Side-chain edits in a minibinder against an archaeal protein

The target was the nascent polypeptide-associated complex protein of Methanocaldococcus jannaschii.

Target sequence: MFPGKVNPRMLKKMQKMMKDFGMETEDLDVRKVIFVFDDEEWVFEEPKVQVMDILGVKTYSITGKPKKIKKEKVEEEEEVKVEITEEDVELVAKQCNVSKEEARKALEECNGDIAEAILKLEEEKEEN

Starting binder: QPLIDYLRNIAIAVEILFEEAPEKAPLAVRGLSSIMIEIIREEDDPEIQANIAQMVQRLRETTAAHAGDLTDEQLRQIHDSLDDVEEALRAAN

In silico complex, binder last:
Amino acid sequence: MFPGKVNPRMLKKMQKMMKDFGMETEDLDVRKVIFVFDDEEWVFEEPKVQVMDILGVKTYSITGKPKKIKKEKVEEEEEVKVEITEEDVELVAKQCNVSKEEARKALEECNGDIAEAILKLEEEKEEN
Amino acid sequence: QPLIDYLRNIAIAVEILFEEAPEKAPLAVRGLSSIMIEIIREEDDPEIQANIAQMVQRLRETTAAHAGDLTDEQLRQIHDSLDDVEEALRAAN
Repeated sequence: MFPGKVNPRMLKKMQKMMKDFGMETEDLDVRKVIFVFDDEEWVFEEPKVQVMDILGVKTYSITGKPKKIKKEKVEEEEEVKVEITEEDVELVAKQCNVSKEEARKALEECNGDIAEAILKLEEEKEEN
Repeated sequence: QPLIDYLRNIAIAVEILFEEAPEKAPLAVRGLSSIMIEIIREEDDPEIQANIAQMVQRLRETTAAHAGDLTDEQLRQIHDSLDDVEEALRAAN
């Protein structure tokens, strides 16, 4: 924090000098900042965020304590698998122009996720 | 301590600029140096002055690490700016 109450003349002079040299700061009024990692997220509730722009190069400072949340932790503990139906197999087989056996295998590898199975099969065609 | 934290944040941003836009480093260092000098003149606080001295030393090290990205004139400009801060520190003692 940089209050002008202790030395207001210094604060005013510094602000002018910063502007003259192309240096600007701004406090961002954000409610939440989230860092997304492969297997977790860090959630900052109401952090203090400042952006500093020096000659067009921006730096963001985040002050606060994050809550660290593992992704899919609850879902992994349930070990719930999506049931693969013949309708799912037929859909993937038609969409990707592959055999039902190949479509079923892709669905099993993707835990029943039709969209992911389609993407996987289409990616395999591209490599050929 | 807020003033020191503020200066430290500016110094870090200037160090990043050596990597992102080294051609702008002489002007950025001049700006930071000018601010440091005004603080030295206005604040008779040994803790602030010691922290400024550390920041100057770190800026010299960063300049040396990026010397290959800078011309001789740019290097001279940067060191002149930092020399001015050190002179202000000596005058305050």

All structures here, and the binding outcomes drawn from them, were computed rather than measured.

The first candidate carried the binder edits P2V, A13Q and V14W, all in helix 1. Pro2 had no steady partner, Ala13 lay against the target's Met52 and Ile54, and Val14 grazed Ile54. The candidate ranked far worse than the starting design, which remained the incumbent. No reliable binding position emerged, perhaps because glutamine and tryptophan needed more room than the target's strands allowed.

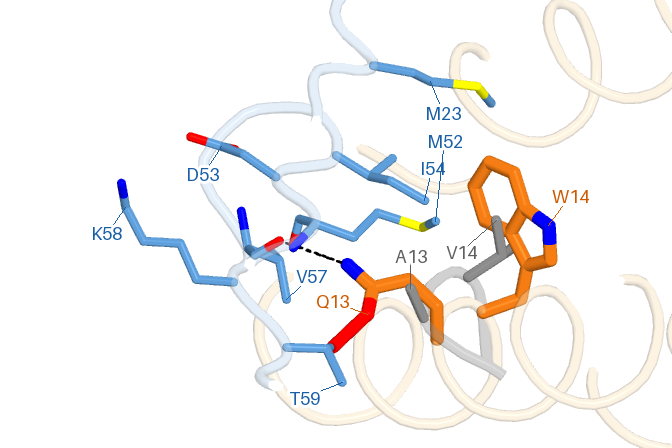
A13Q and V14W are shown with old side chains gray, new ones orange and target residues, including Met52 and Ile54, blue. The close-ups each come from a single predicted structure, whose polar contacts are dashed; a bond that most other predictions lack is treated as absent in the text.

In helix 2, R30L, I35D and I39W replaced residues that rested on the target's Phe21, Met17 and Met14, respectively. The combination was predicted to be very harmful. The binder could not be placed with confidence; a charge beside one methionine and a bulky ring beside another were both plausible causes.

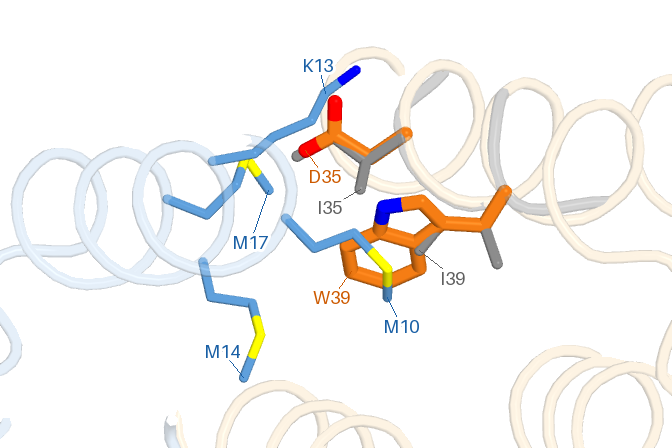
I35D and I39W appear near target Met14 and Met17, with the old binder laid onto the new pose.

Next came Y6E, V14H and L27A. Tyr6 touched the target's Met18, Val14 brushed its Ile54, and Leu27 met its Phe21 and Leu55. This candidate was predicted to bind far worse. Its placement was uncertain, but all three edits reduced nonpolar surface, which may have left those hydrophobic partners poorly covered.

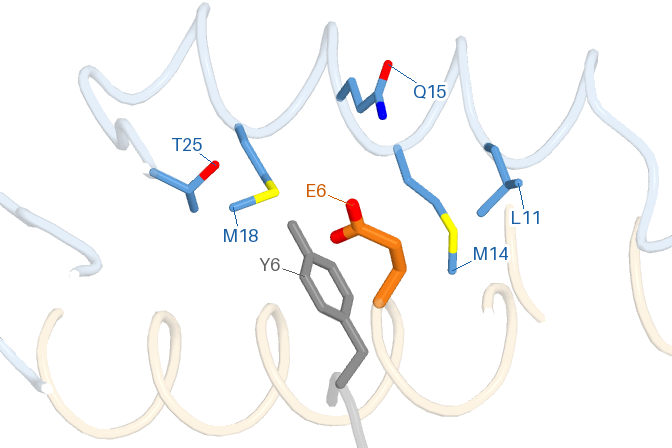
Y6E is shown with target Leu11, Met14, Gln15 and Met18.

A13G, V14I and L27E revisited the binder positions facing the target's Met52, Ile54, Phe21 and Leu55. Together they were predicted to be harmless, and the incumbent stayed. The binder shifted, losing contacts with the target's strands while its Pro2 reached target Val6 and its Tyr6 met Leu11 and hydrogen-bonded to Gln15. Glu27 still touched target Phe21. Gains and losses may have cancelled.

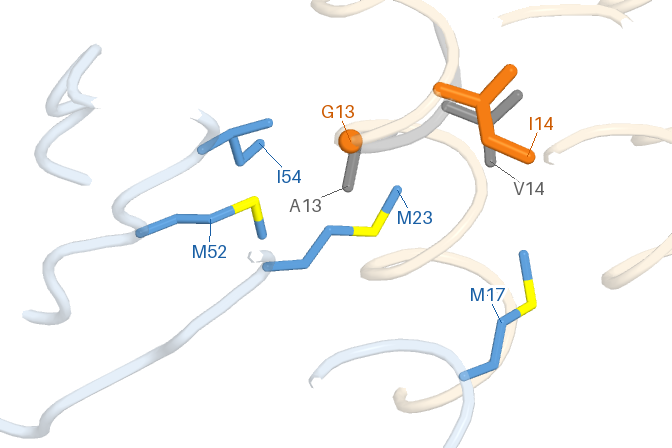
A13G and V14I appear near target Met23, Met52 and Ile54, with the old binder laid onto the new pose.

Another candidate combined E20F, L27M and A28F. Glu20 lay on the target's Val57, Leu27 on its Phe21 and Leu55, and Ala28 just reached its Met23, Ile54 and Leu55. It ranked far worse and gave no dependable complex. A phenyl ring in place of the small Ala28 may have crowded the interface.

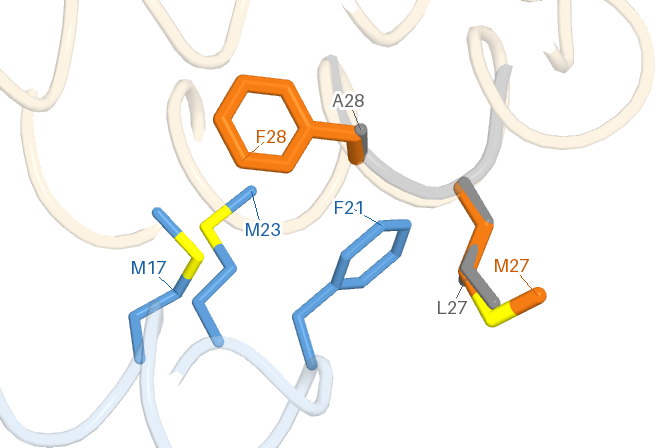
A28F and L27M appear near target Phe21 and Met23, with the old binder laid onto the new pose.

I10V, E20Y and K24V altered residues touching the target's Met52, Val57 and Leu55, respectively; Lys24 also hydrogen-bonded to the Leu55 backbone. The set was predicted to be harmful. Both valines kept their partners, but the hydrogen bond vanished, Tyr20 found no steady contact, and Ala13 left target Met52 and Ile54. A looser fit along the strands was the likely cost.

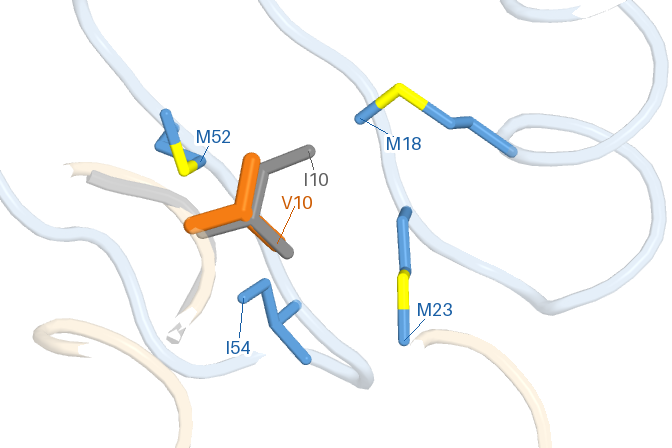
I10V is shown with target Met18, Met23, Met52 and Ile54.

A13L, I16V and G31L followed. Ala13 sat against the target's Met52 and Ile54, Ile16 skimmed its Thr59, and Gly31 lightly met its Phe21 and Met23. Predicted binding was far worse, with no trustworthy placement. Leucines probably overfilled one or both of the spaces occupied by alanine and glycine.

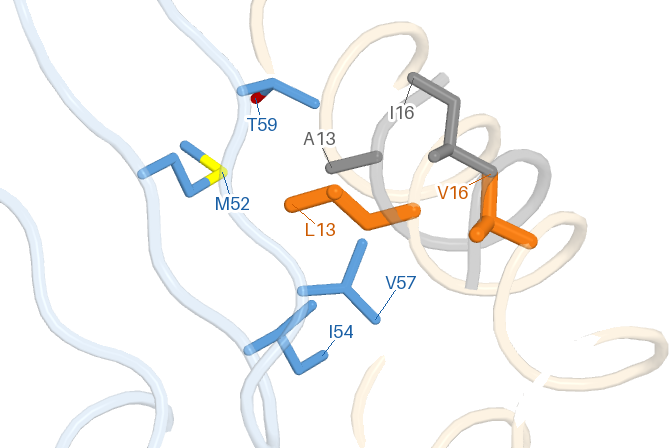
A13L and I16V are shown with target Met52, Ile54 and Thr59.

K24S, S34A and I39V trimmed side chains touching the target's Leu55, Phe21 and Met14. The candidate ranked about level with the incumbent and was not kept. All three contacts survived, though the hydrogen bond to Leu55 did not. New helix 1 contacts with target Val6, Leu11 and Met14 may have compensated.

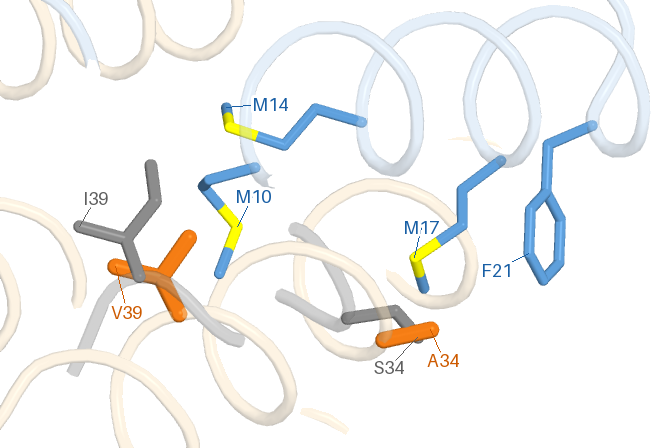
I39V and S34A are shown with target Met14 and Phe21.

E38F was then paired with I39V in helix 2. Glu38 formed a salt bridge with the target's Lys13 and touched its Met17, while Ile39 touched its Met14. The pair ranked better and became the incumbent. Phe38 spread across target Met10, Lys13, Met14 and Met17, and Val39 met both Met10 and Met14. Flexible methionines mould well around aromatic rings, which probably outweighed the lost salt bridge, although neither edit was tested alone.

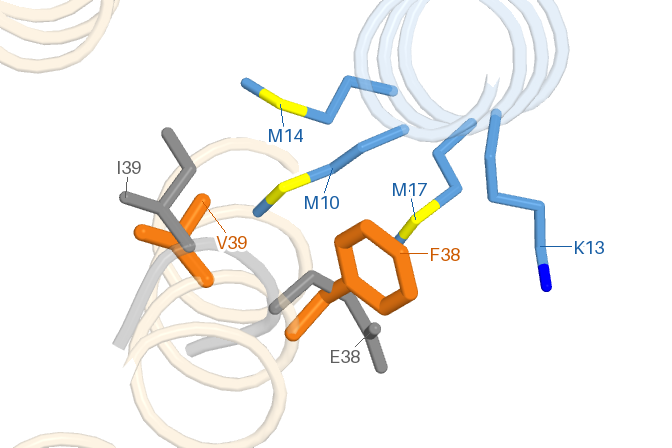
E38F and I39V are shown with target Met10, Lys13, Met14 and Met17.

On that background came D5E, I12R and L17V in helix 1. Of the old residues, only Leu17 had steady partners, the target's Ile54 and Val57. The edits were predicted to be slightly helpful and were carried forward. Val17 kept both partners and the other two positions gained none, so the contacts did not explain the improvement.

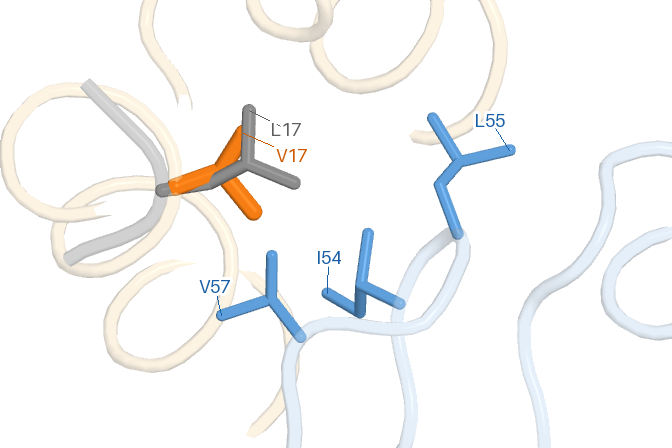
L17V is shown with target Ile54, Leu55 and Val57.

L27V and V39I changed the leucine beside the target's Leu55 and the valine beside its Met10 and Met14. Predicted binding was essentially unchanged, and the incumbent stood. Each new residue kept the same partners, suggesting that both sites tolerated modest changes in aliphatic size.

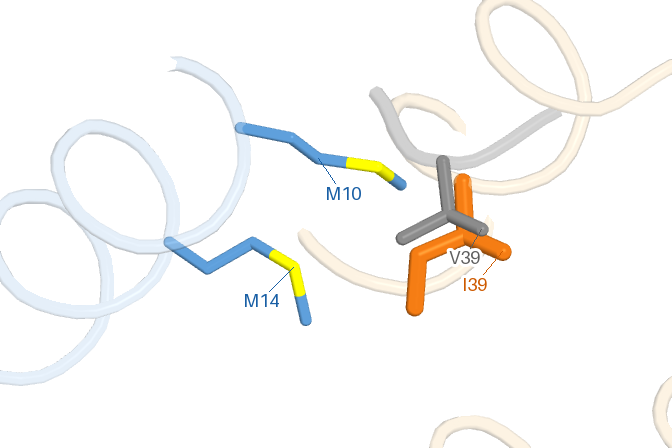
V39I is shown with target Met10 and Met14.

The next candidate carried Q1N, A13G and V17L. Gln1 had no steady partner, Ala13 touched the target's Met52 and Ile54, and Val17 its Ile54 and Val57. It ranked about the same and was set aside. Gly13 only grazed the alanine's partners, while Leu17 retained the valine's, so either side chain appeared to fit there.

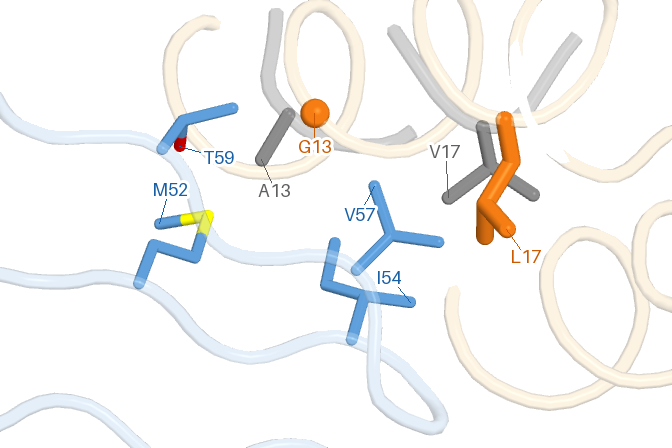
V17L and A13G are shown with target Met52, Ile54 and Val57.

Q1N and A13G were tried again, now with I16A, which shortened an isoleucine resting on the target's Thr59. This candidate was predicted to bind slightly better and became the incumbent. Gly13 and Ala16 made only glancing contacts, but binder Asn9 gained a hydrogen bond to target Gln50. Smaller side chains may have let helix 1 settle more comfortably against the strands.

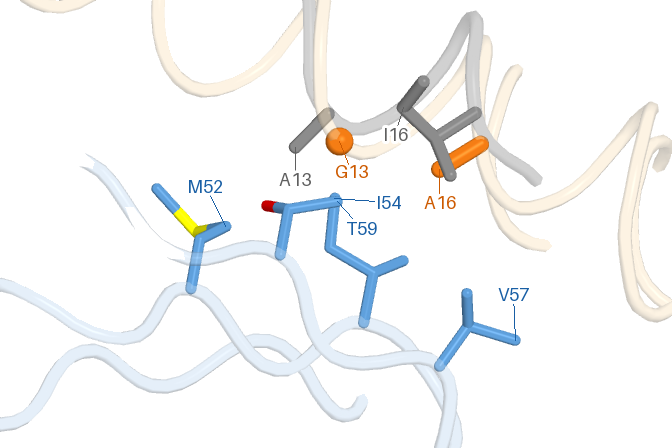
A13G and I16A are shown with target Met52, Ile54, Val57 and Thr59.

N9P, E15M and L27Q came next. Asn9 held that hydrogen bond and touched the target's Met52, Glu15 had no steady partner, and Leu27 lay on target Leu55. The result ranked slightly better, and all three edits were kept. Pro9 merely brushed the asparagine's partners, Met15 stayed free, and Gln27 retained Leu55. Binder Ile10 gained target Met23 and Pro2 gained target Gly4, which may have offset the lost bond.

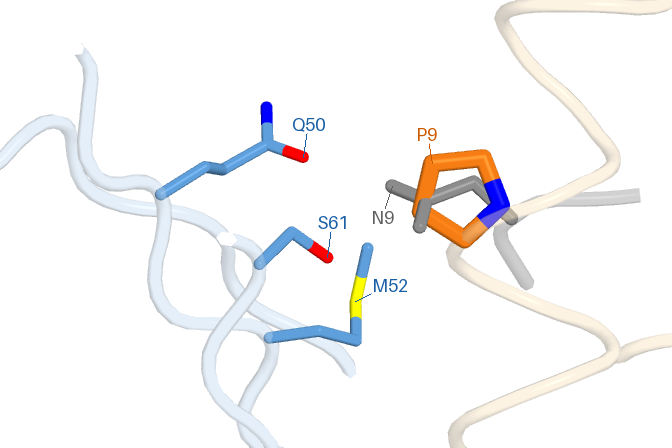
N9P is shown with target Gln50, Met52 and Ser61.

N1R, G13R and V17W replaced the free Asn1, the glycine skimming the target's Ile54 and Thr59, and the valine on its Ile54 and Val57. These edits were predicted to be very harmful. No convincing complex formed, as with every candidate that put a large residue at position 13, again suggesting too little room beside the strands.

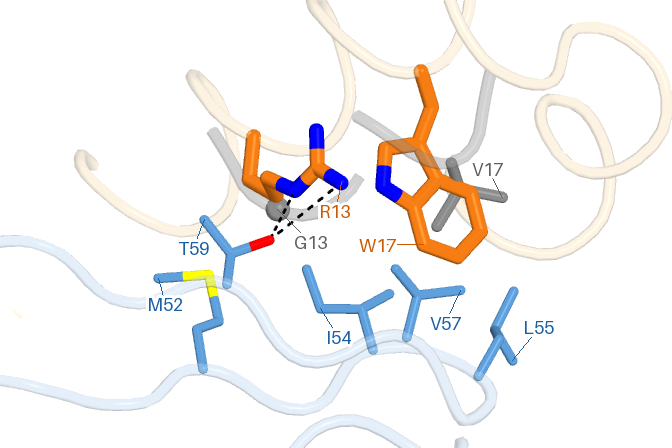
G13R and V17W are shown with target Met52, Ile54, Val57 and Thr59.

P2W, L32I and F38I involved both helices. Pro2 lay along the target's Gly4, Lys5 and Val6, Leu32 grazed its Met23, and Phe38 covered its Met10, Lys13, Met14 and Met17. The candidate ranked worse. Trp2 made broad contacts and hydrogen bonds near the target's N-terminus, and Ile32 still grazed Met23, but Ile38 lost Met10 and Met14. Binder Leu3 also left target Val6 and Met10. These losses probably outweighed what the tryptophan added.

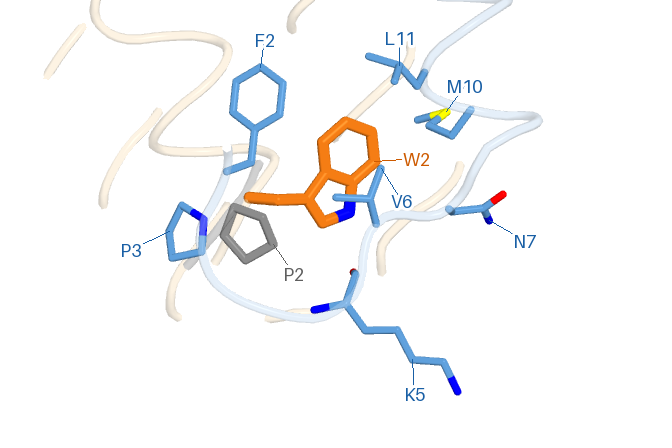
P2W is shown with target Phe2, Pro3, Lys5, Val6 and Met10.

The best design overall therefore carried Q1N, D5E, N9P, I12R, A13G, E15M, I16A, L17V, L27Q, E38F and I39V. It ranked far better than the start, and its interface was predicted with moderate confidence.

Final binder: NPLIEYLRPIARGVMAVFEEAPEKAPQAVRGLSSIMIFVIREEDDPEIQANIAQMVQRLRETTAAHAGDLTDEQLRQIHDSLDDVEEALRAAN

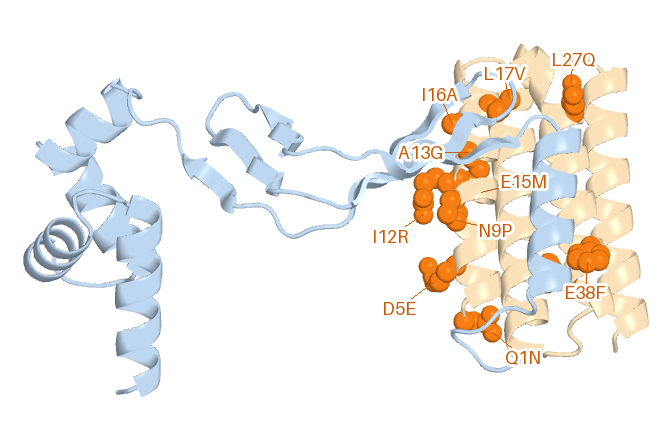
The final complex is shown with the target pale blue, the binder pale orange and side chains that differ from the start as orange spheres.

The predictions favored a largely nonpolar binder face over the target's methionine-rich helix. Binder Leu3, Tyr6, Ile10, Ile35, Phe38 and Val39 carried this part of the interface, with an aromatic ring apparently preferred at position 38 and either valine or isoleucine accepted at 39. Against the target's strands, they favored glycine or alanine at binder position 13 and valine or leucine at 17, and accepted alanine at 16. Binder Glu20 and Lys24 covered target Val57 and Leu55, although the lysine's hydrogen bond seemed dispensable and nearby position 27 tolerated polar residues.

The predictions disfavored candidates with large side chains at binder positions 13, 28 or 31, tryptophan at 14, 17 or 39, or acidic residues at 6 or 35. Because those edits came in groups, each remained a suspect rather than an established cause.